# Fitting a nanobody to a bacterial PepSY domain-containing protein

This site on a bacterial PepSY domain-containing protein poses a mixed chemical problem. Phenylalanines and leucines, which water solvates poorly, lie near acidic side chains that are costly to bury without a partner. A binder has to accommodate both.

Target sequence: MRTALLSLLCFAATLHADVFTFRRVISDTIGKTFYFGVTGEGLLKTPIWKADADSPPLAPRKADQLATEKFRQLISDAAEWKRERITLEDADDGLHWIYIVRFTYAGISAGLPPFLDVVVLMDGTVVEPKVRENK

Starting nanobody: QVQLQESGGGLVQAGGSLRLSCAASGNTSSIAIMGWYRQAPGKEREFVAGIYSSNPFYADSVKGRFTISRDNAKNTVYLQMNSLKPEDTAVYYCAALDRRNRREYWGQGTQVTVSS

Predicted complex (target, then binder):
Amino acid sequence: MRTALLSLLCFAATLHADVFTFRRVISDTIGKTFYFGVTGEGLLKTPIWKADADSPPLAPRKADQLATEKFRQLISDAAEWKRERITLEDADDGLHWIYIVRFTYAGISAGLPPFLDVVVLMDGTVVEPKVRENK
Amino acid sequence: QVQLQESGGGLVQAGGSLRLSCAASGNTSSIAIMGWYRQAPGKEREFVAGIYSSNPFYADSVKGRFTISRDNAKNTVYLQMNSLKPEDTAVYYCAALDRRNRREYWGQGTQVTVSS
Repeated sequence: MRTALLSLLCFAATLHADVFTFRRVISDTIGKTFYFGVTGEGLLKTPIWKADADSPPLAPRKADQLATEKFRQLISDAAEWKRERITLEDADDGLHWIYIVRFTYAGISAGLPPFLDVVVLMDGTVVEPKVRENK
Repeated sequence: QVQLQESGGGLVQAGGSLRLSCAASGNTSSIAIMGWYRQAPGKEREFVAGIYSSNPFYADSVKGRFTISRDNAKNTVYLQMNSLKPEDTAVYYCAALDRRNRREYWGQGTQVTVSS
């Protein structure tokens, strides 16, 4: 419940907080909070999903591989986690899209299991999170 | 189809200013994003500045020195470049991103040279 409430509050706040940020994704995991900020300049550097392309510029398998590599750098017990989903989202301009790859703790936990969303852009850039220790 | 024509490039001393213009013509009704990219010799093309609706975005290397603006009536985007440095030397390309067609259009580029 605390993780879900924190995620909702952070999500709502970041969506309205910064004209220069197209998207901000926040996750709370195992005593840490990860903030993934997608900036306008970061997004505008990436290819659009063109009308004549059936597939996005970056394949979902590649996005999964890149996110998994980053996830293993961020989480020391990565083997106890599973990839839950890969989500393709419009960056609200109808042109640029991003991947959100969610990893969820698969072990025993009290309450809702922790999760981590890793953001991958269409040029293969994995967004570097800002990390804050929970107290 | 959209055509882009850049102008305003040239030679300027470090610390000086230039103003680039990019006029869009053709079927421009669904151009959602216009912007500037640059490419120095032997380097990859890099983002400089973009404008979506009325919201400008800048690469970190140009924030505070460059200003992008758009005149919607003329379908023209401007890049005011102040406090120019030799590392700003590059060919500057205008780009337009068409939301309906999901296409990108590019100008031919204009040379900017900043002497020390």

All structures and outcomes here are computed, so every statement about binding is a prediction, not a measurement. Numbering runs sequentially along each chain, with no antibody scheme. Each trial makes replacements in the running best nanobody and is compared with it.

## CDR3 and the target's acidic loop

Trial 1. Is the L97I variant, in CDR3, predicted to bind worse?

Result: Yes, worse. L97 rests against target L95, but with isoleucine no reliable pose emerges. Both side chains are equally large, so branching near the backbone may be the difficulty.

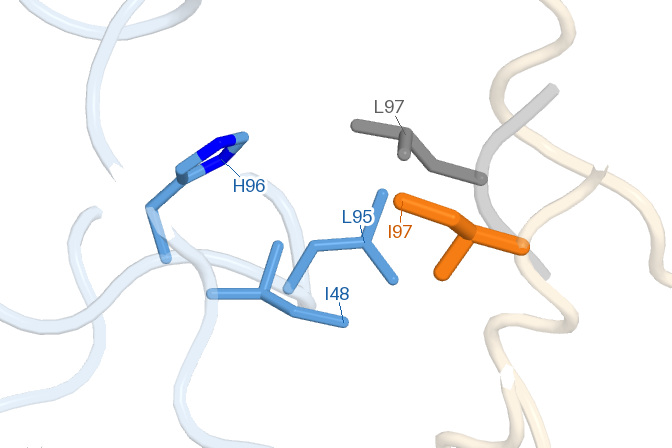
L97I near target I48, L95 and H96, with the old side chain gray, the new one orange and target residues blue. Here and below, any dashes link polar atoms that lie close in one sampled model; the discussion ignores those that don't recur across predictions.

Trial 2. Does Y58I/L97F, in CDR2 and CDR3, increase, decrease or preserve predicted binding?

Result: It increases greatly, and this becomes the running best. F97 keeps the contact with target L95 and adds D93 and H96, while position 58 only grazes target E41 either way. Binder Y52 also gains a hydrogen bond to target D92. The broad ring plausibly covers the loop better, though the two replacements are not tested separately.

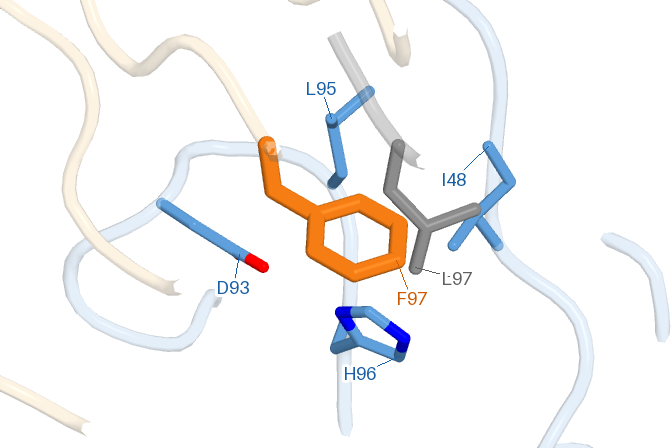
L97F with target I48, D93, L95 and H96.

Trial 3. How would you characterise the predicted binding of F97Y/D98M?

Result: Severely impaired. Y97 touches the same target residues as F97, and position 98 stays peripheral. However, the pose shifts and binder Y52 loses its hydrogen bond to target D92. Either replacement could be responsible.

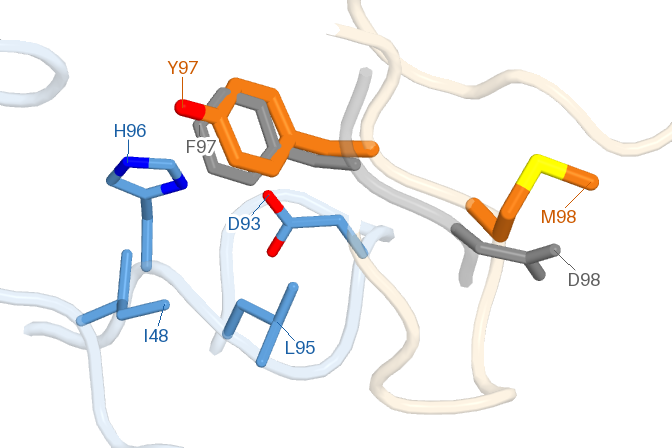
F97Y/D98M with target I48, D93, L95 and H96.

Trial 4. Would N101D, in CDR3, count as affinity-maturing in the model?

Result: No, predicted affinity erodes sharply. N101 has no lasting contact, and D101 merely brushes target A51. Elsewhere, binder R102 gains a backbone hydrogen bond to target A51, but Y52 loses its hold on target D92. Added negative charge may unsettle the fit at this acidic site.

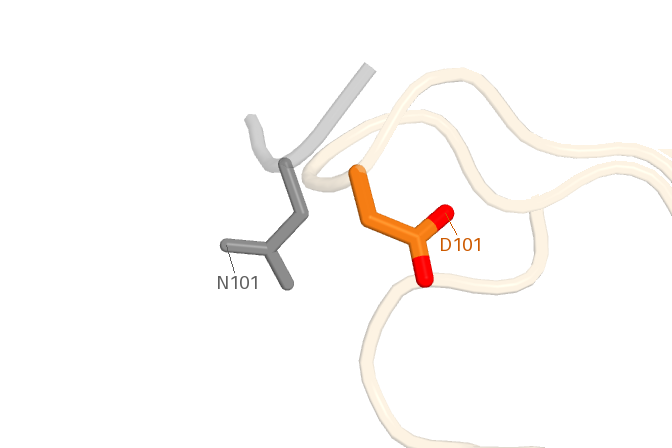
N101D, with no target residue near enough to draw.

## CDR2 and CDR3 across the site

Trial 5. Is P56T, in CDR2, expected to weaken binding?

Result: No, predicted binding improves, and P56T joins the running best. Proline skims target F20, whereas threonine makes no steady contact. The contacts do not explain the gain, though removing proline may relax the backbone.

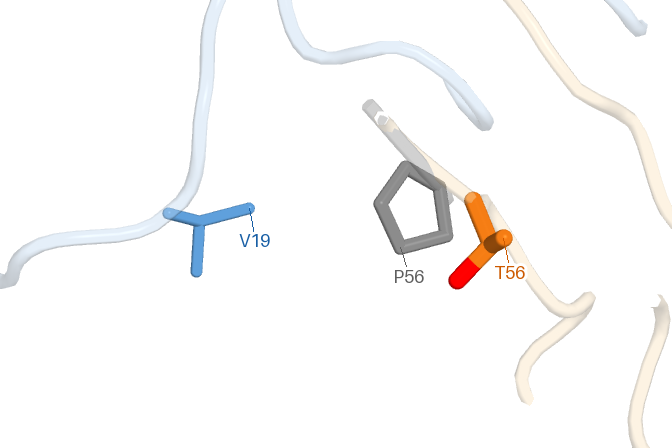
P56T beside target V19.

Trial 6. Classify predicted binding after I58L/D98Y as increased, decreased or unchanged.

Result: Greatly decreased. Both positions stay marginal, 58 near target E41 and 98 near the acidic loop. Binder R100 and R102 gain backbone hydrogen bonds to that loop, while I33 loses target F22 and R99 loses target D93. The rearrangement may cost more than the new bonds return.

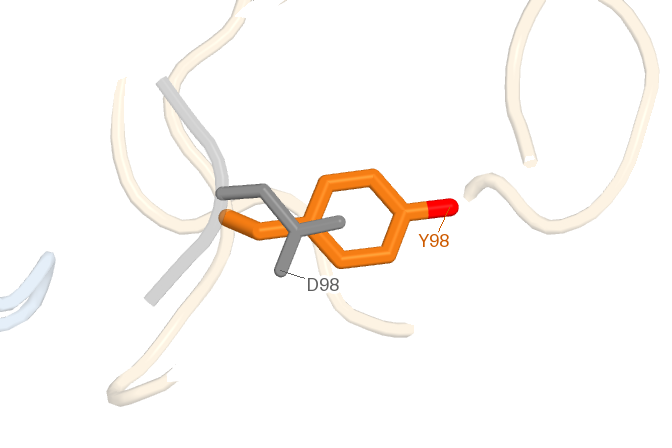
D98Y, with no target residue close enough to show.

Trial 7. What binding outcome is predicted for R102K, in CDR3?

Result: About unchanged, so the running best stands. Arginine lightly touches target A51, G94 and L95, and lysine settles against A51. Either long, positive side chain seems acceptable at this edge.

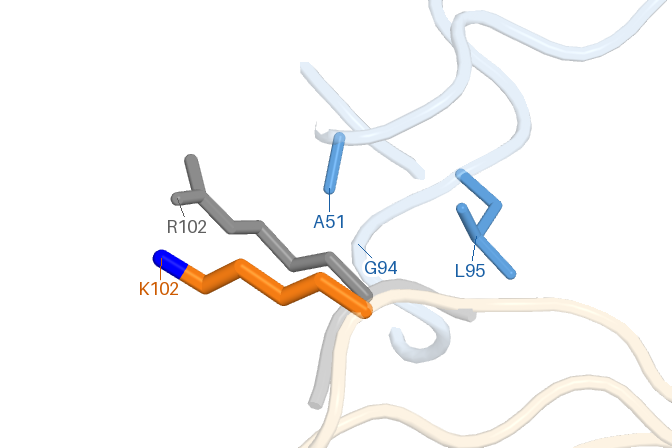
R102K with target A51, G94 and L95.

Trial 8. Would Y52F/F57M/F97H/R99K be expected to mature affinity?

Result: No, predicted affinity falls steeply, and no dependable pose remains. In the running best, Y52 hydrogen-bonds to target D92, and R99 forms a salt bridge with it. F57 covers target F20, F22, G40 and L44, while F97 lies against target I48, D93, L95 and H96. With all four altered, the blame cannot be placed.

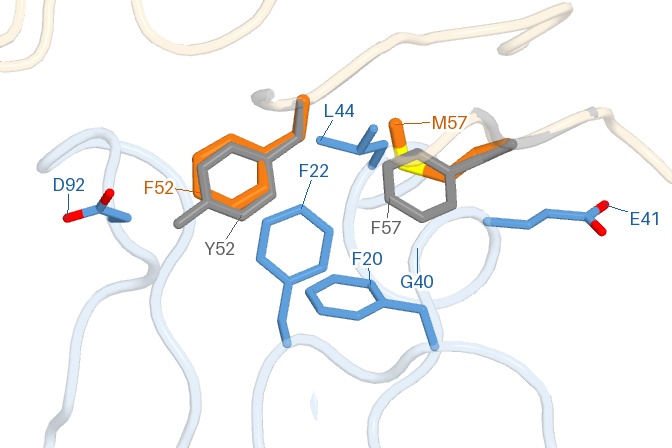
F57M and Y52F laid onto the earlier design's pose, with target F20, F22, L44 and D92.

Trial 9. Is the F97H/E104S variant predicted to bind worse?

Result: Yes, far worse, with no trustworthy pose. Histidine is more polar than the phenylalanine that meets target I48 and L95. Serine cannot reproduce the salt bridge from binder E104 to target K50. Either loss could matter.

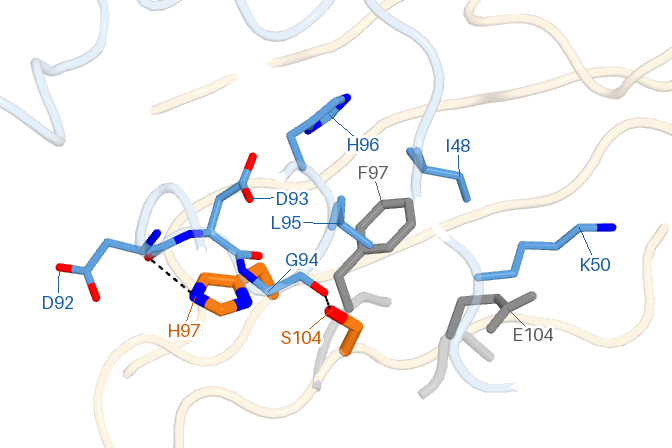
F97H/E104S with target I48, K50, L95 and H96.

Trial 10. Does predicted binding rise, fall or hold with Y52F/R100E/N101D/E104A?

Result: It falls greatly. F52 lacks the hydroxyl that bonds to target D92 and retains only its packing on target F20. A104 gives up the salt bridge to target K50, and positions 100 and 101 stay out of steady contact. N101D is already damaging alone, so the lost bonds may be only part of the cause.

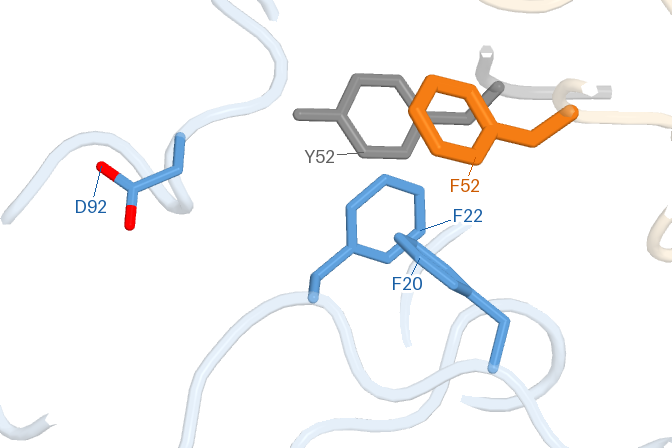
Y52F with target F20, F22 and D92.

## The hydrophobic patch and its acidic neighbour

Trial 11. Characterise the predicted outcome of N55D/F57S, both in CDR2.

Result: Strongly impaired binding. N55 lies against target F20, and F57 spans the patch around it. Neither replacement keeps a steady contact, the pose moves, and binder I33 and Y52 lose target F22. Small polar or charged groups probably suit this greasy surface poorly.

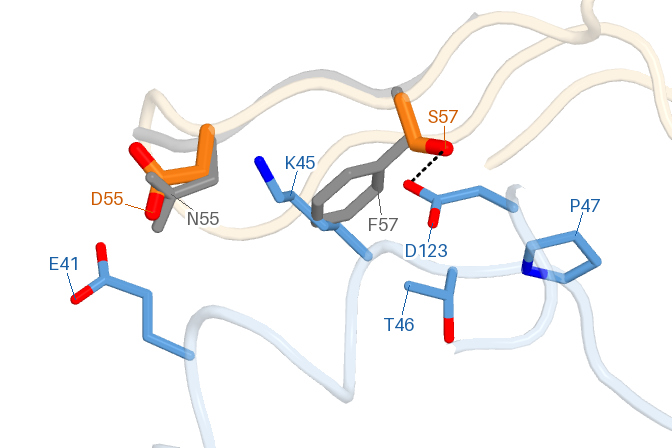
F57S/N55D with the old binder laid onto the new pose, near target E41, K45 and T46.

Trial 12. Would F57T be an affinity-maturing replacement in the model?

Result: No, it erodes predicted affinity. Threonine keeps target G40 but loses F20, F22 and L44. This single replacement suggests that position 57 needs more nonpolar bulk than threonine supplies.

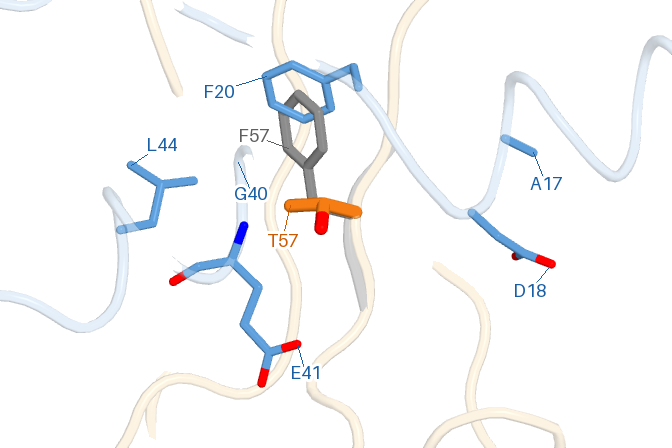
F57T with the old binder laid onto the new pose, near target F20, G40, E41 and L44.

Trial 13. Is R99G, in CDR3, expected to bind worse?

Result: Yes, worse. Arginine lies along target D92 and D93 and pairs its charge with D92, whereas glycine only skirts the loop. Losing that pairing is a likely cause, and extra flexibility may contribute.

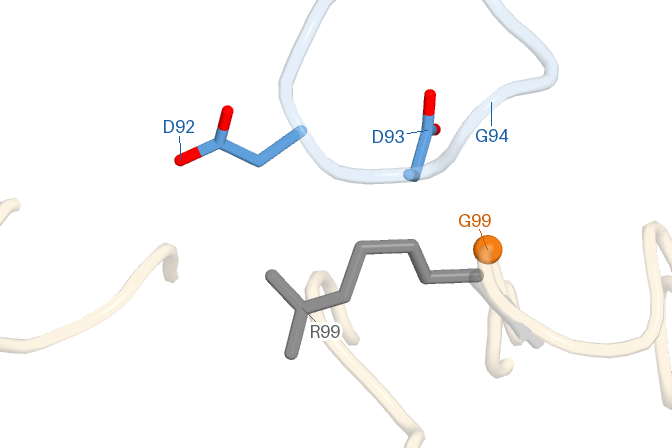
R99G with target D92, D93 and G94.

Trial 14. Classify the predicted effect of G50T/Y52R/F57I/R102S on binding.

Result: Greatly decreased, without a credible pose. Threonine adds bulk where binder G50 just meets target L44, and arginine puts a charge where Y52 contacts target F20 and F22. F57 loses its ring, and R102 gives way to a short side chain at the edge. No one replacement can be singled out.

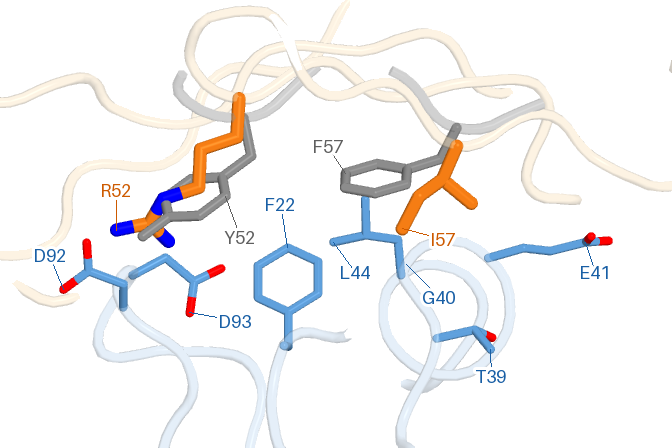
F57I and Y52R laid onto the earlier design's pose, with target F22, G40, L44 and D92.

## CDR1 and the surrounding loops

Trial 15. How does I33R, in CDR1, affect predicted binding?

Result: It impairs it severely, and the model finds no convincing pose. I33 sits against target F22, L44 and D93. Despite the nearby acid, a long, charged side chain probably fits badly between the two hydrophobic residues.

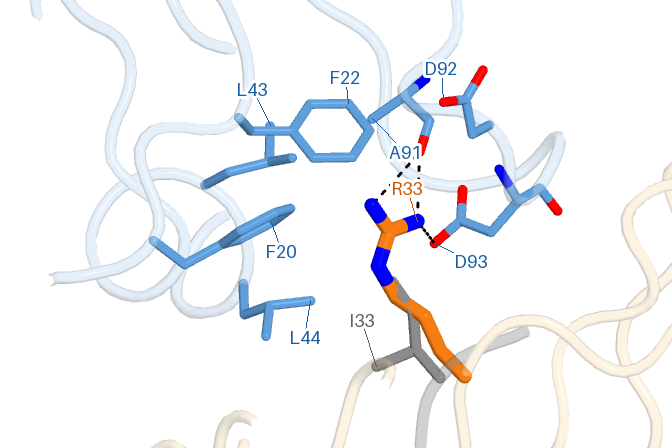
I33R with target F22, L44, D92 and D93.

Trial 16. Is A32G/Y52E/A59L/F97A predicted to mature affinity?

Result: No, predicted affinity drops sharply, and the pose is uncertain. Glycine removes the methyl group that meets target D93, and leucine enlarges a residue that grazes target E41. The rings at 52 and 97 both disappear, and E52 would bring like charge toward target D92. Several causes are plausible.

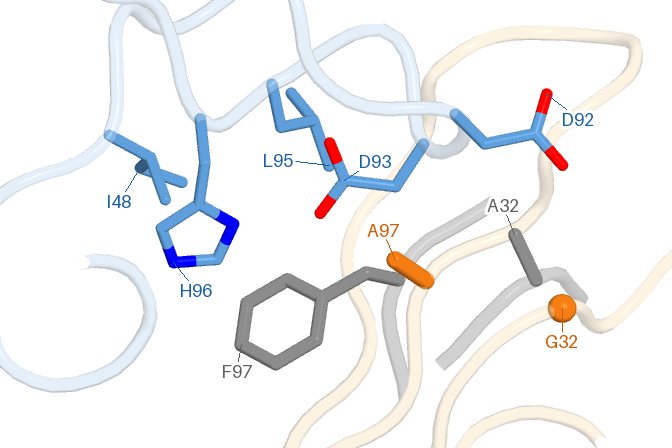
F97A and A32G laid onto the earlier design's pose, with target I48, D93, L95 and H96.

Trial 17. Is the A32K/S53R/F57I/R100E variant predicted to bind worse?

Result: No, better, and it becomes the running best. A32 only contacts target D93, and S53 has no steady partner, but K32 and R53 both form salt bridges with target D92. I57 keeps target F20, F22 and G40, trading L44 for E41. Position 100 stays out of steady contact. The new charge pairs are a likely benefit, though no replacement is isolated.

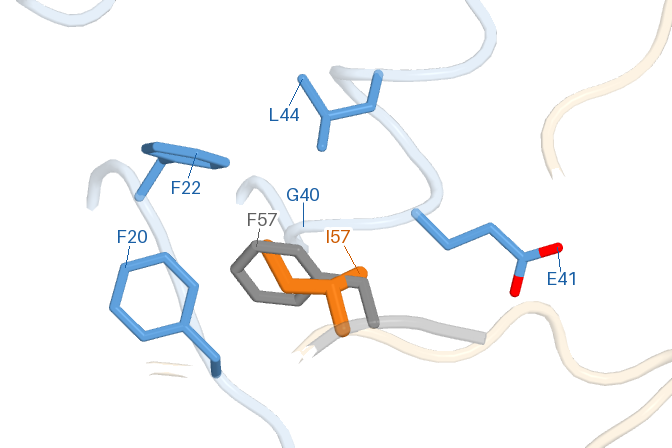
F57I with target F20, F22, G40, E41 and L44.

## What this target wants from a binder

The best design overall carries A32K/S53R/P56T/F57I/Y58I/L97F/R100E. It has a confidently modelled interface and is predicted to bind far better than the start.

Final nanobody: QVQLQESGGGLVQAGGSLRLSCAASGNTSSIKIMGWYRQAPGKEREFVAGIYRSNTIIADSVKGRFTISRDNAKNTVYLQMNSLKPEDTAVYYCAAFDRENRREYWGQGTQVTVSS

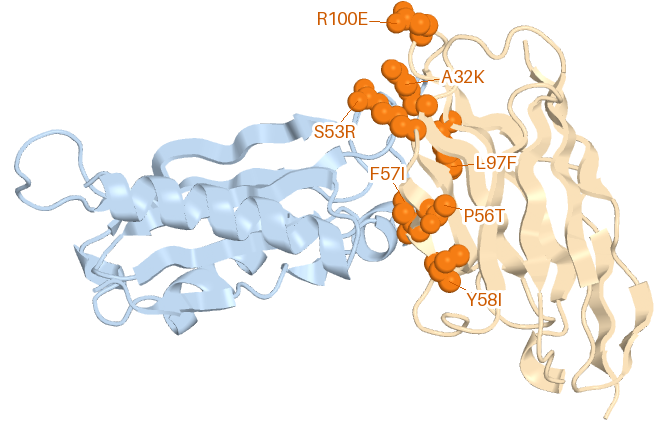
The final complex, with the target pale blue, the binder pale orange and side chains that differ from the start as orange spheres.

The predictions favor nonpolar cover for target F20, F22 and L44, supplied by binder I33 and by phenylalanine or isoleucine at 57. Y52 links this patch to target D92 through its ring and hydroxyl, and phenylalanine at 97 spans target I48, L95 and H96.

Around the acidic loop, they favor long, positive side chains: K32 and R53 pair with target D92, and R99 with target D90 in the final model. Binder E104 answers target K50. Framework Y37 and F47, never varied, contact the helix bearing target L44. Threonine is preferred to proline at 56, and 102 accepts arginine or lysine.

The replacements to avoid, on these predictions, are arginine at 33, small polar residues at 57, isoleucine at 97, glycine at 99 and aspartate at 101. Every variant replacing Y52 or F97 also fares much worse, although always alongside other replacements.